The site on this Streptomyces DsbA family protein posed a problem of mixed chemistry. Exposed methionine, leucine and tyrosine side chains lay among acidic, basic and amide groups, so a binder had to cover nonpolar surface without stranding the polar atoms beside it.

Target sequence: MSDSDISPAVLDVWCELQCPDCHQSLDDIRALRARYGDRLEIRLRHFPLEKHKHSYAAAQAAEEAAEQGKGWEYAEAVLARTEELGARGEQVLVAVAKELGLDAEEVDTALIDGRHMLIVDADQAEGKAIGVTGTPTYVIGGERLDGGKSQEGLRERIAEIADRLLAG

Starting 69-residue minibinder: VHLDLNDDDADKYRMHLIKFRDYGRFYRYLARRFAAGGTAEDARNEVEFRRRLRELVDAFLALVAAHAR

Structure prediction before any mutation:
Amino acid sequence: MSDSDISPAVLDVWCELQCPDCHQSLDDIRALRARYGDRLEIRLRHFPLEKHKHSYAAAQAAEEAAEQGKGWEYAEAVLARTEELGARGEQVLVAVAKELGLDAEEVDTALIDGRHMLIVDADQAEGKAIGVTGTPTYVIGGERLDGGKSQEGLRERIAEIADRLLAG
Amino acid sequence: VHLDLNDDDADKYRMHLIKFRDYGRFYRYLARRFAAGGTAEDARNEVEFRRRLRELVDAFLALVAAHAR
């Protein structure tokens, strides 16, 4: 059976962009992306946390970056600067967009007019409905895997599920 | 409104205030979309916006009620 007859497996990653554990998870996400390529669609699902003052704005900025074609690149760059985001606030979100060659003025405008807030709220509500309580949380093949407490073995478990889904 | 705040509750109030601000921003954005004719997606977004606004208000009132004591 050729790969053209099988839809890609989907990995949802419930994440917020001030989370140090989400930053640590990037090694696993990169490894999975390298291993599966287009056969595994890795989706950023927003789960802003109340304790992280700028997580809601960061999620909206990441959605604008995604519309500009660099959603994951943007999210990874923001995650690498969580201390700076905490200290300097939303100006970091615009600066990251500029450094990535995005239309940073449009990112700033999207934060001002709130155009992506409904997508972020919908992701957060869905995460709560399926039992997400922290970040990162992975969902693949109907299985929820909590990476907020420990990421040990999670890449291997995700790969095991992905291999099963792709085998058919 | 005068509320006694601990650290966790301050975080919750801050998130609610940010969302209230952004709900106001989104309302103006959606009004612009309908003034320009609106799409089926805009209509779906309006329905979803109303539902989420009610949930936000309910969550805020529950938080206030928990601190009225």
């Amino acid at each position: 059976m050729s790969d053209s007859d099988i839809s890609p497996a989907v990995l949802d990653v419930w994440c917020e962009l001030q989370c140090p554990d989400c930053h640590q998870s990037l090694d696993d996400i990169r490894a999975l992306r390298a291993r599966y390529g287009d056969r595994l669609e890795i989706r950023l699902r927003h789960f802003p946390l109340e304790k992280h003052k700028h997580s809601y704005a960061a999620a909206q900025a990441a959605e604008e970056a995604a519309e500009q074609g660099k959603g994951w690149e943007y999210a990874e760059a923001v995650l690498a600067r969580t201390e700076e985001l905490g200290a300097r606030g939303e100006q970091v979100l615009v600066a990251v967009a500029k450094e990535l060659g995005l239309d940073a003025e449009e990112v700033d405008t999207a934060l001002i007019d709130g155009r992506h807030m409904l997508i972020v709220d919908a992701d957060q509500a869905e995460g709560k409905a399926i039992g997400v309580t922290g970040t990162p949380t992975y969902v693949i093949g109907g299985e929820r895997l909590d990476g907020g407490k420990s990421q040990e073995g999670l890449r291997e478990r995700i790969a095991e599920i992905a291999d099963r889904l792709l085998a058919g | 409104v005068h509320l006694d705040l601990n650290d966790d509750d301050a975080d919750k109030y801050r998130m609610h205030l940010i969302k209230f601000r952004d709900y106001g921003r989104f309302y103006r954005y959606l009004a612009r979309r309908f003034a320009a004719g609106g799409t089926a997606e805009d209509a779906r977004n309006e329905v979803e916006f109303r539902r989420r606004l009610r949930e936000l208000v309910d969550a805020f009132l529950a938080l206030v009620a928990a601190h009225a004591r």

All structures and binding changes described here came from computation, and none was observed experimentally.

The binder's first helix ran from the target loop bearing Glu50, past target Tyr56, to the stretch from Leu111 to Gln124. Its second helix added contacts around target Leu118 and Asp121. Each mutant was built on and compared with the incumbent, the best design up to that point, which was initially the starting design.

The mutant p.Lys19Ser was a poorer predicted binder and could not be placed reliably on the target. In the first helix, binder Lys19 had lain against target Tyr56, formed a salt bridge with Asp121 and hydrogen-bonded to Gln124. Serine, short and uncharged, probably could not replace these interactions.

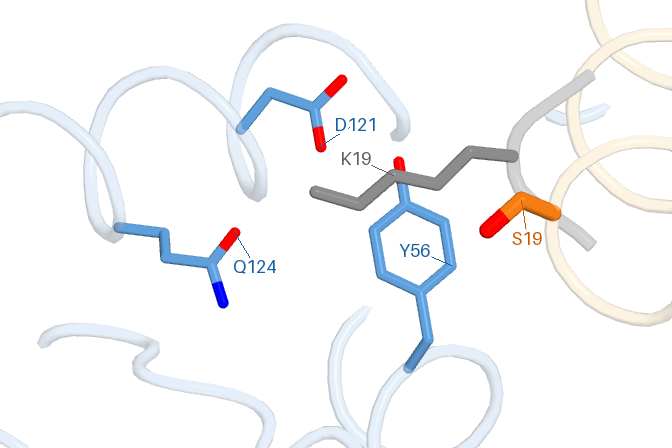
The change p.Lys19Ser near target Tyr56, Asp121 and Gln124, with the old side chain gray, the new one orange and target residues blue. The close-ups each come from a single predicted structure, whose polar contacts are dashed; only those that persist from model to model count as bonds in the text.

Pairing p.Phe49Tyr with p.Arg52Glu in the second helix reduced predicted binding and left the pose uncertain. Binder Phe49 had touched target Met117, and binder Arg52 had rested on target Asp121 and Ala122. A carboxylate beside Asp121 may have been repelled, although the added tyrosine hydroxyl could also have contributed.

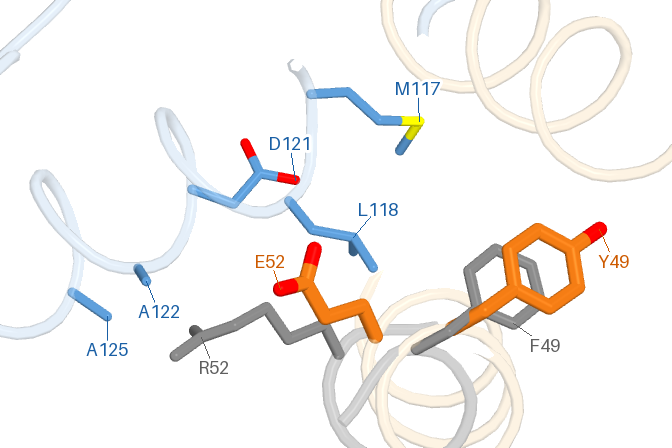
The changes p.Arg52Glu and p.Phe49Tyr with target Met117, Leu118, Asp121 and Ala122.

With p.Arg14Lys and p.Lys19Glu, predicted binding was greatly reduced, and no dependable complex emerged. Binder Arg14 had hydrogen-bonded to the backbone of target Glu50 and leaned on Lys53. Lysine kept its charge but offered fewer hydrogen-bonding options, while glutamate at position 19 would have confronted target Asp121 with a like charge.

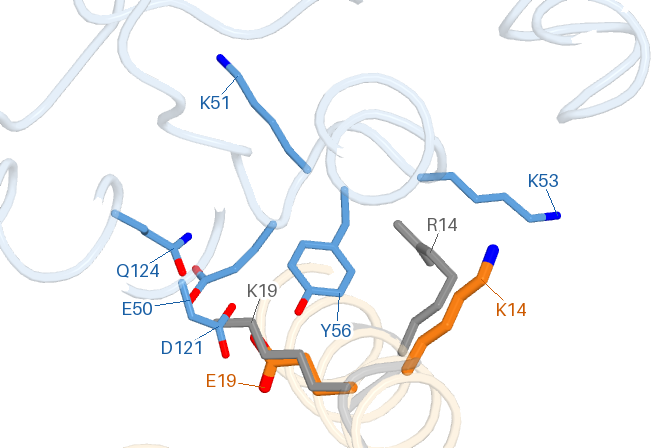
The changes p.Lys19Glu and p.Arg14Lys, overlaid on the earlier pose, with target Glu50, Lys53, Asp121 and Gln124.

Combining p.Lys19Glu with p.Asp22Leu gave a much poorer predicted binder, again without a settled pose. Binder Asp22 had contacted target Tyr56 and hydrogen-bonded to Gln60, a bond that a leucine side chain cannot make. Since the charge at position 19 was also reversed, the cost of leucine alone remained unknown.

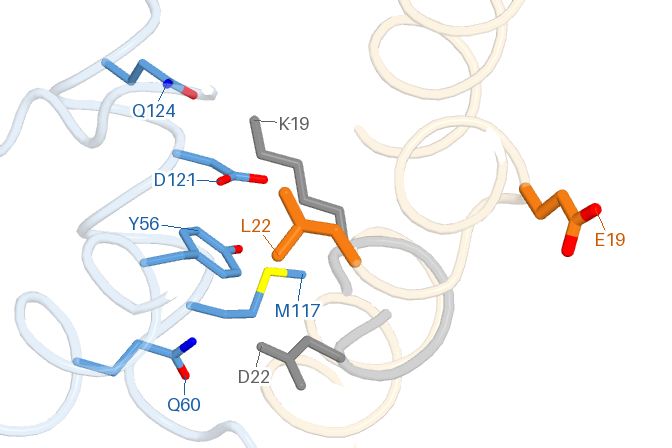
The changes p.Lys19Glu and p.Asp22Leu, superposed on the earlier pose, with target Tyr56, Gln60 and Asp121.

The changes p.Arg21Asp and p.Arg25Glu sharply reduced predicted binding and left the binder's position in doubt. In the first helix, Arg21 had only grazed target Glu90, whereas Arg25 had hydrogen-bonded to the backbone of target Leu111 and Ile112 and lain against Ile112 and Asp113. Two new carboxylates were probably ill suited to this region of acids and backbone carbonyls.

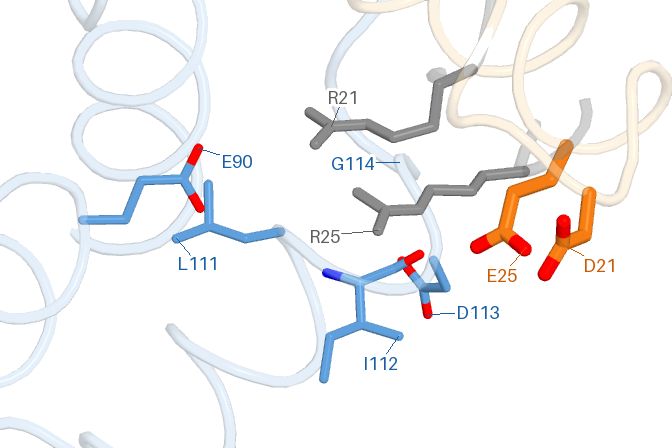
The changes p.Arg25Glu and p.Arg21Asp, shown in the earlier pose, with target Glu90, Leu111, Ile112 and Asp113.

On its own, p.Lys19Tyr produced a far poorer predicted binder with no trustworthy placement. Tyrosine could in principle have met the ring of target Tyr56, but it was bulky and could not form the salt bridge to Asp121. Together with the serine result, this suggested that the position needed a long, flexible, positively charged side chain.

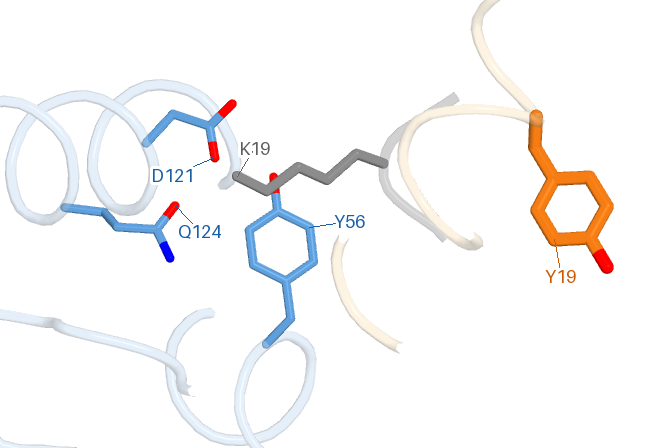
The change p.Lys19Tyr, laid onto the earlier pose, with target Tyr56, Asp121 and Gln124.

For p.Tyr23Trp with p.Arg25Glu, predicted binding was strongly reduced and the arrangement of the chains was unresolved. Binder Tyr23, in the first helix, had covered target Met117 while hydrogen-bonding to Asp121. Tryptophan would have enlarged the ring and moved the donor, and glutamate at position 25 again brought negative charge toward target Asp113. Either could have been responsible.

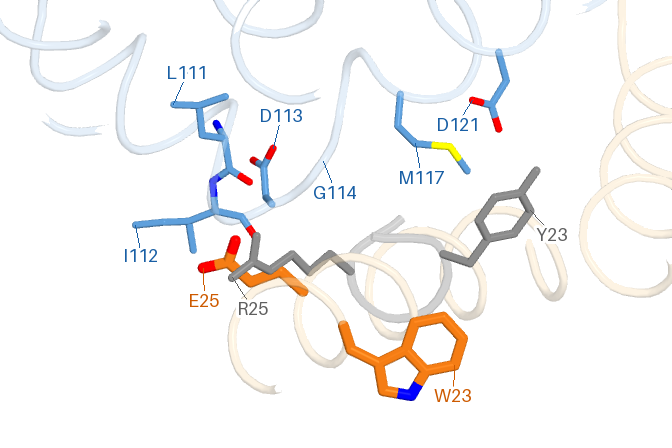
The changes p.Arg25Glu and p.Tyr23Trp, overlaid on the earlier pose, with target Asp113, Met117 and Asp121.

The mutant carrying p.Asp11Tyr and p.Phe26Trp was a much poorer predicted binder and lacked a credible pose. Binder Asp11 had met target Glu50 and Lys51 at one end of the interface, while binder Phe26 had nestled against target Arg115, Met117 and Leu118 near the other. Both replacements added bulk, so crowding was a plausible explanation.

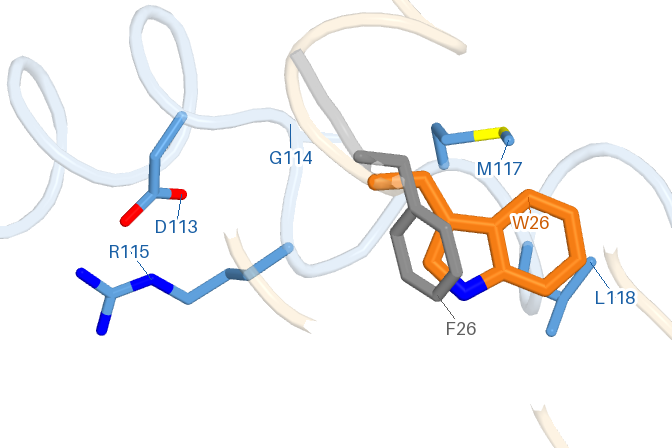
The change p.Phe26Trp, superposed on the earlier pose, with target Arg115, Met117 and Leu118.

Introducing p.Asp22Trp and p.Tyr23Arg greatly reduced predicted binding, and the binder was not convincingly positioned. Tryptophan put a large ring where a small acid had bonded to target Gln60. Arginine might have paired with target Asp121, but it removed the aromatic cover over Met117. The two effects could not be separated.

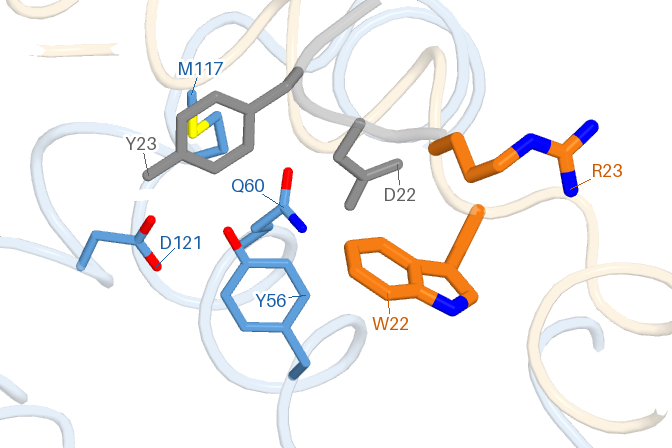
The changes p.Tyr23Arg and p.Asp22Trp, shown in the earlier pose, with target Tyr56, Gln60, Met117 and Asp121.

With p.Arg25Lys and p.Asn45Asp, predicted binding was much reduced and the pose was indeterminate. Lysine retained the charge at position 25 but lacked the guanidinium group suited to bridging the backbone of target Leu111 and Ile112. Binder Asn45, in the second helix, had touched target Leu118, and placing a charge against that nonpolar side chain may have been costly.

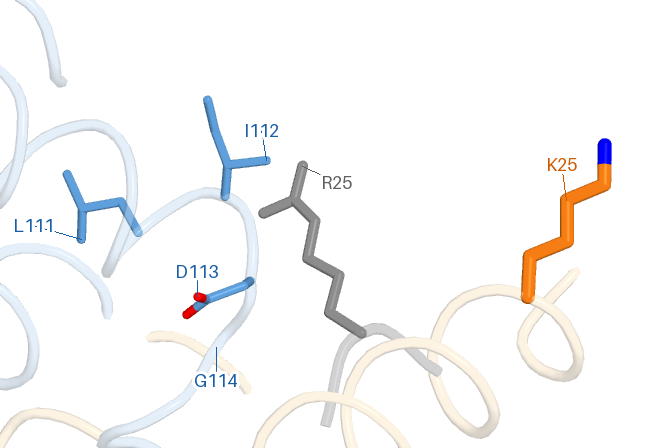
The change p.Arg25Lys, laid onto the earlier pose, with target Leu111, Ile112 and Asp113.

The pair p.Arg14Trp and p.Tyr23Phe yielded a far poorer predicted binder, with no reliable model of the complex. Tryptophan replaced the arginine that had bonded to the backbone of target Glu50, and phenylalanine lacked the hydroxyl that had reached target Asp121. Two polar anchors were thus altered together, and neither could be blamed individually.

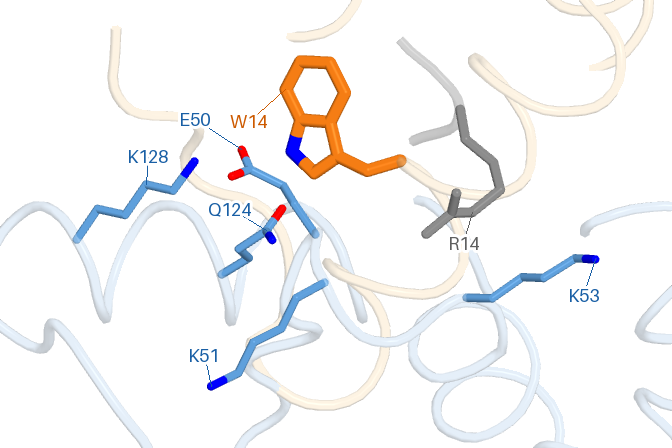
The change p.Arg14Trp, overlaid on the earlier pose, with target Glu50, Lys51 and Lys53.

The single change p.Asp22Glu greatly improved predicted binding, and this mutant became the incumbent. Like aspartate, binder Glu22 lay against target Tyr56 and hydrogen-bonded to Gln60. The extra methylene may have allowed a more comfortable fit, but the unchanged partners did not explain so large a gain.

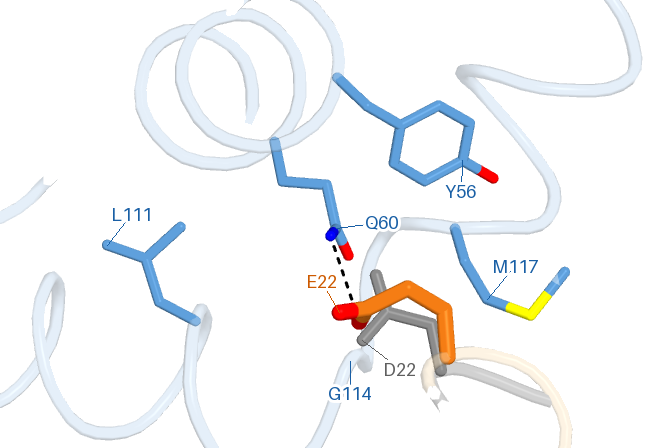
The change p.Asp22Glu with target Tyr56, Gln60 and Met117.

On the Glu22 background, p.Arg25Lys with p.Ala43Arg sharply reduced predicted binding. Binder Lys25 kept the backbone bond to target Leu111 and formed a salt bridge with Glu90, but gave up the Ile112 bond and the Asp113 contact. Position 43, in the second helix, made no lasting target contact with either side chain. Elsewhere, binder Ile18 gained contact with target Lys53, and binder Arg14 lost its bond to target Glu50. These distant differences suggested a shifted helix, for which the new salt bridge apparently did not compensate.

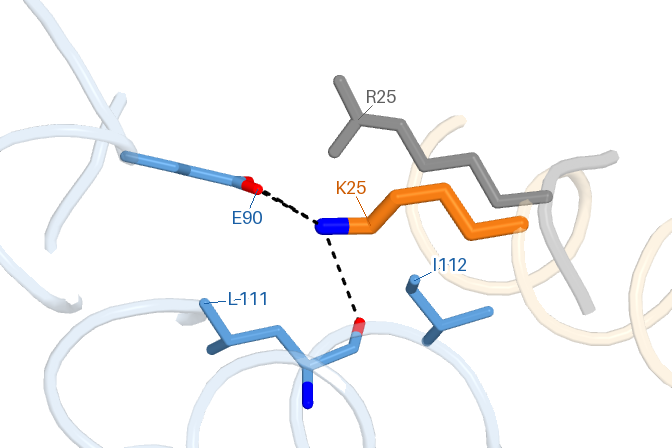
The change p.Arg25Lys, with the old binder laid onto the new pose, beside target Glu90, Leu111 and Ile112.

The changes p.Ile18Val and p.Arg25His made a poorer predicted binder. In the first helix, Val18 still touched target Tyr56, although with one carbon fewer to offer. Binder His25 remained against target Asp113 but made neither backbone hydrogen bond. Thinner packing or histidine's shorter reach and weaker charge may have accounted for the decline.

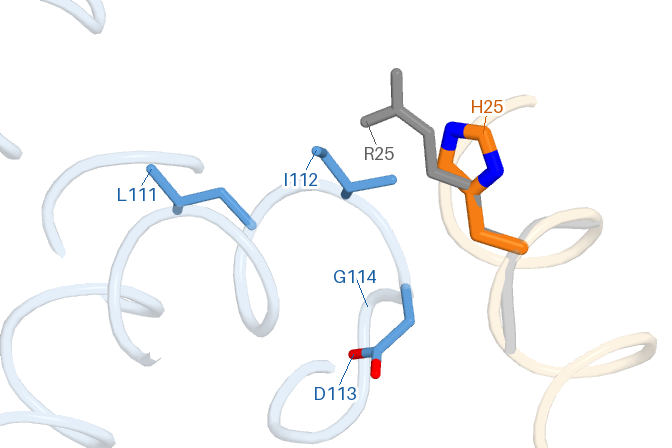
The change p.Arg25His with target Leu111, Ile112 and Asp113.

Predicted binding was improved by p.Glu22Thr together with p.Arg25Lys, and both were carried into a new incumbent. Binder Thr22 relinquished the hydrogen bond to target Gln60 but touched Met117 as well as Tyr56, and binder Met15 also came into contact with Tyr56. Binder Lys25 rested on target Asp113 without the backbone bonds. Closer nonpolar packing may have outweighed these polar losses, which showed that neither the Gln60 bond nor the backbone bonds were indispensable. Lysine had appeared in two mutants with poorer predicted binding, so its effect seemed to depend on the accompanying changes.

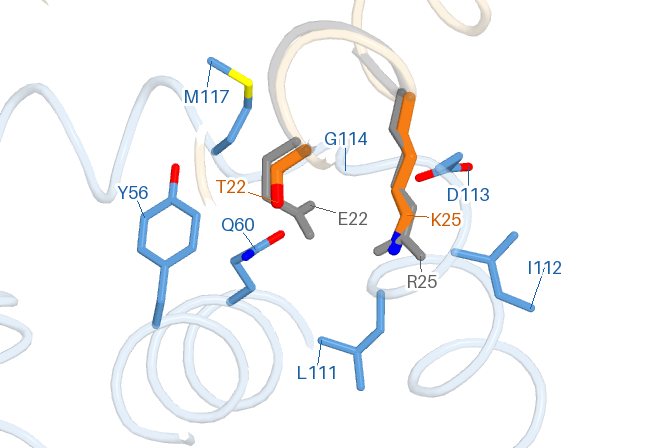
The changes p.Glu22Thr and p.Arg25Lys with target Tyr56, Gln60, Asp113 and Met117.

The combination of p.Phe26Asp and p.Glu48Leu was a much poorer predicted binder and had no well-defined pose. Binder Glu48, in the second helix, had touched target Leu118, a reasonable neighbor for leucine. Replacing the Phe26 ring with a small acid seemed the likelier cause, since it would have uncovered target Met117 and Leu118, but it was not tested alone.

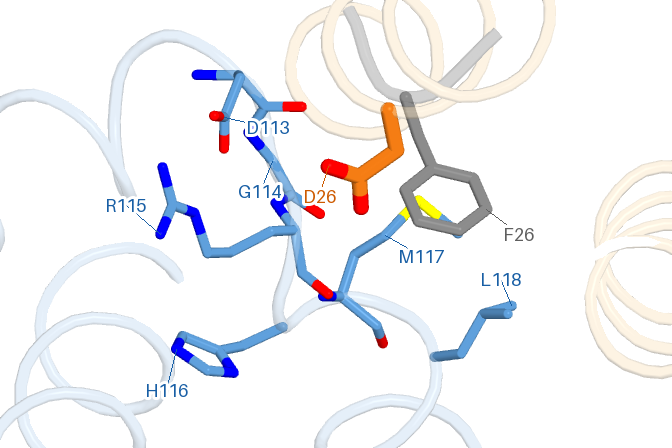
The change p.Phe26Asp, superposed on the earlier pose, with target Arg115, Met117 and Leu118.

With p.Glu48Ile and p.Arg52Met, predicted binding was essentially unchanged, and the incumbent was retained. Binder Ile48 only brushed target Leu118, whereas Met52 reached Leu118 while keeping arginine's contacts with Asp121 and Ala122. Binder Tyr23 added packing against target Asp121, and binder Phe49 against Leu118. Gains and losses may have balanced, and a positive charge at position 52 appeared unnecessary in this context.

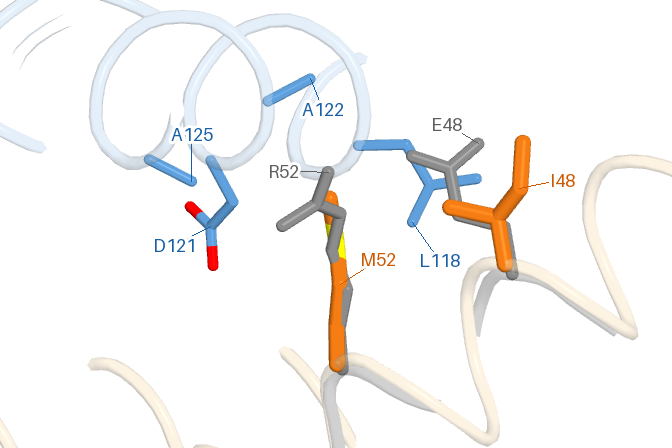
The changes p.Arg52Met and p.Glu48Ile with target Leu118, Asp121 and Ala122.

The mutant with p.Asp9Gly and p.Leu63Phe was a better predicted binder and replaced the incumbent. Neither position 9, in the first helix, nor position 63, in the second, contacted the target consistently before or after. The contacts therefore offered no explanation, although an indirect effect on the binder's shape or charge was possible.

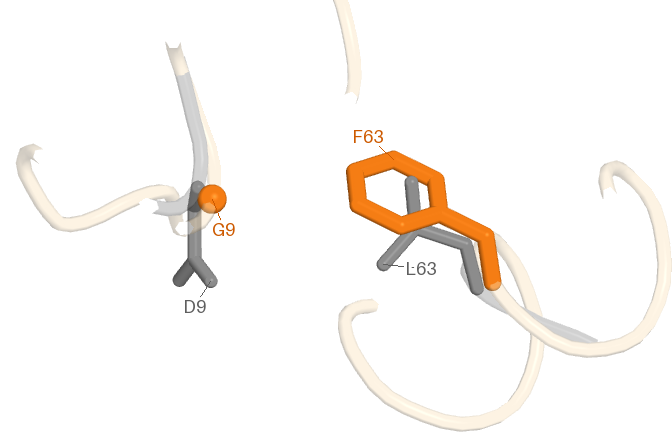
The changes p.Asp9Gly and p.Leu63Phe, with no target residue near enough to be drawn.

This last incumbent was the best design overall. It carried Gly9, Thr22, Lys25 and Phe63, had a confidently modelled interface and was a far better predicted binder than the starting design.

Final sequence: VHLDLNDDGADKYRMHLIKFRTYGKFYRYLARRFAAGGTAEDARNEVEFRRRLRELVDAFLAFVAAHAR

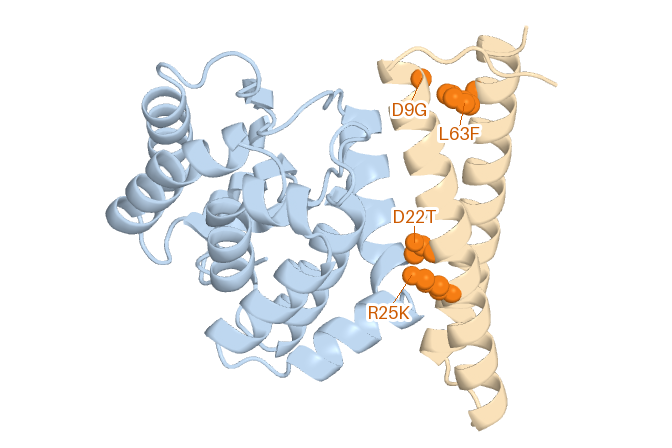
The whole final complex, with the target pale blue, the binder pale orange and side chains differing from the start as orange spheres.

Taken together, the predictions favored a first helix that combined nonpolar packing with a few well-placed polar groups. The clearest preference was for binder Lys19, reaching across target Tyr56 to Asp121 and Gln124. Binder Met15, Ile18 and Thr22 also packed against Tyr56, and position 22 favored glutamate over aspartate, then compact threonine when accompanied by Lys25. On evidence from paired changes only, the predictions favored keeping Arg14 for the backbone of target Glu50, Tyr23 for target Met117 and Asp121, and Phe26 for target Arg115, Met117 and Leu118. Binder position 25 accepted arginine or, depending on context, lysine beside target Asp113, which binder Tyr29 also covered.

In the second helix, Asn45, Glu48 and Arg52 lay over target Leu118, Asp121 and Ala122, and nonpolar replacements at 48 and 52 were tolerated together without predicted benefit. The predictions argued against removing the charge at position 19, against placing acids at 19, 25, 26, 45 or 52, and against introducing larger aromatic rings along the contact face of the first helix, although most of these changes were examined only in pairs.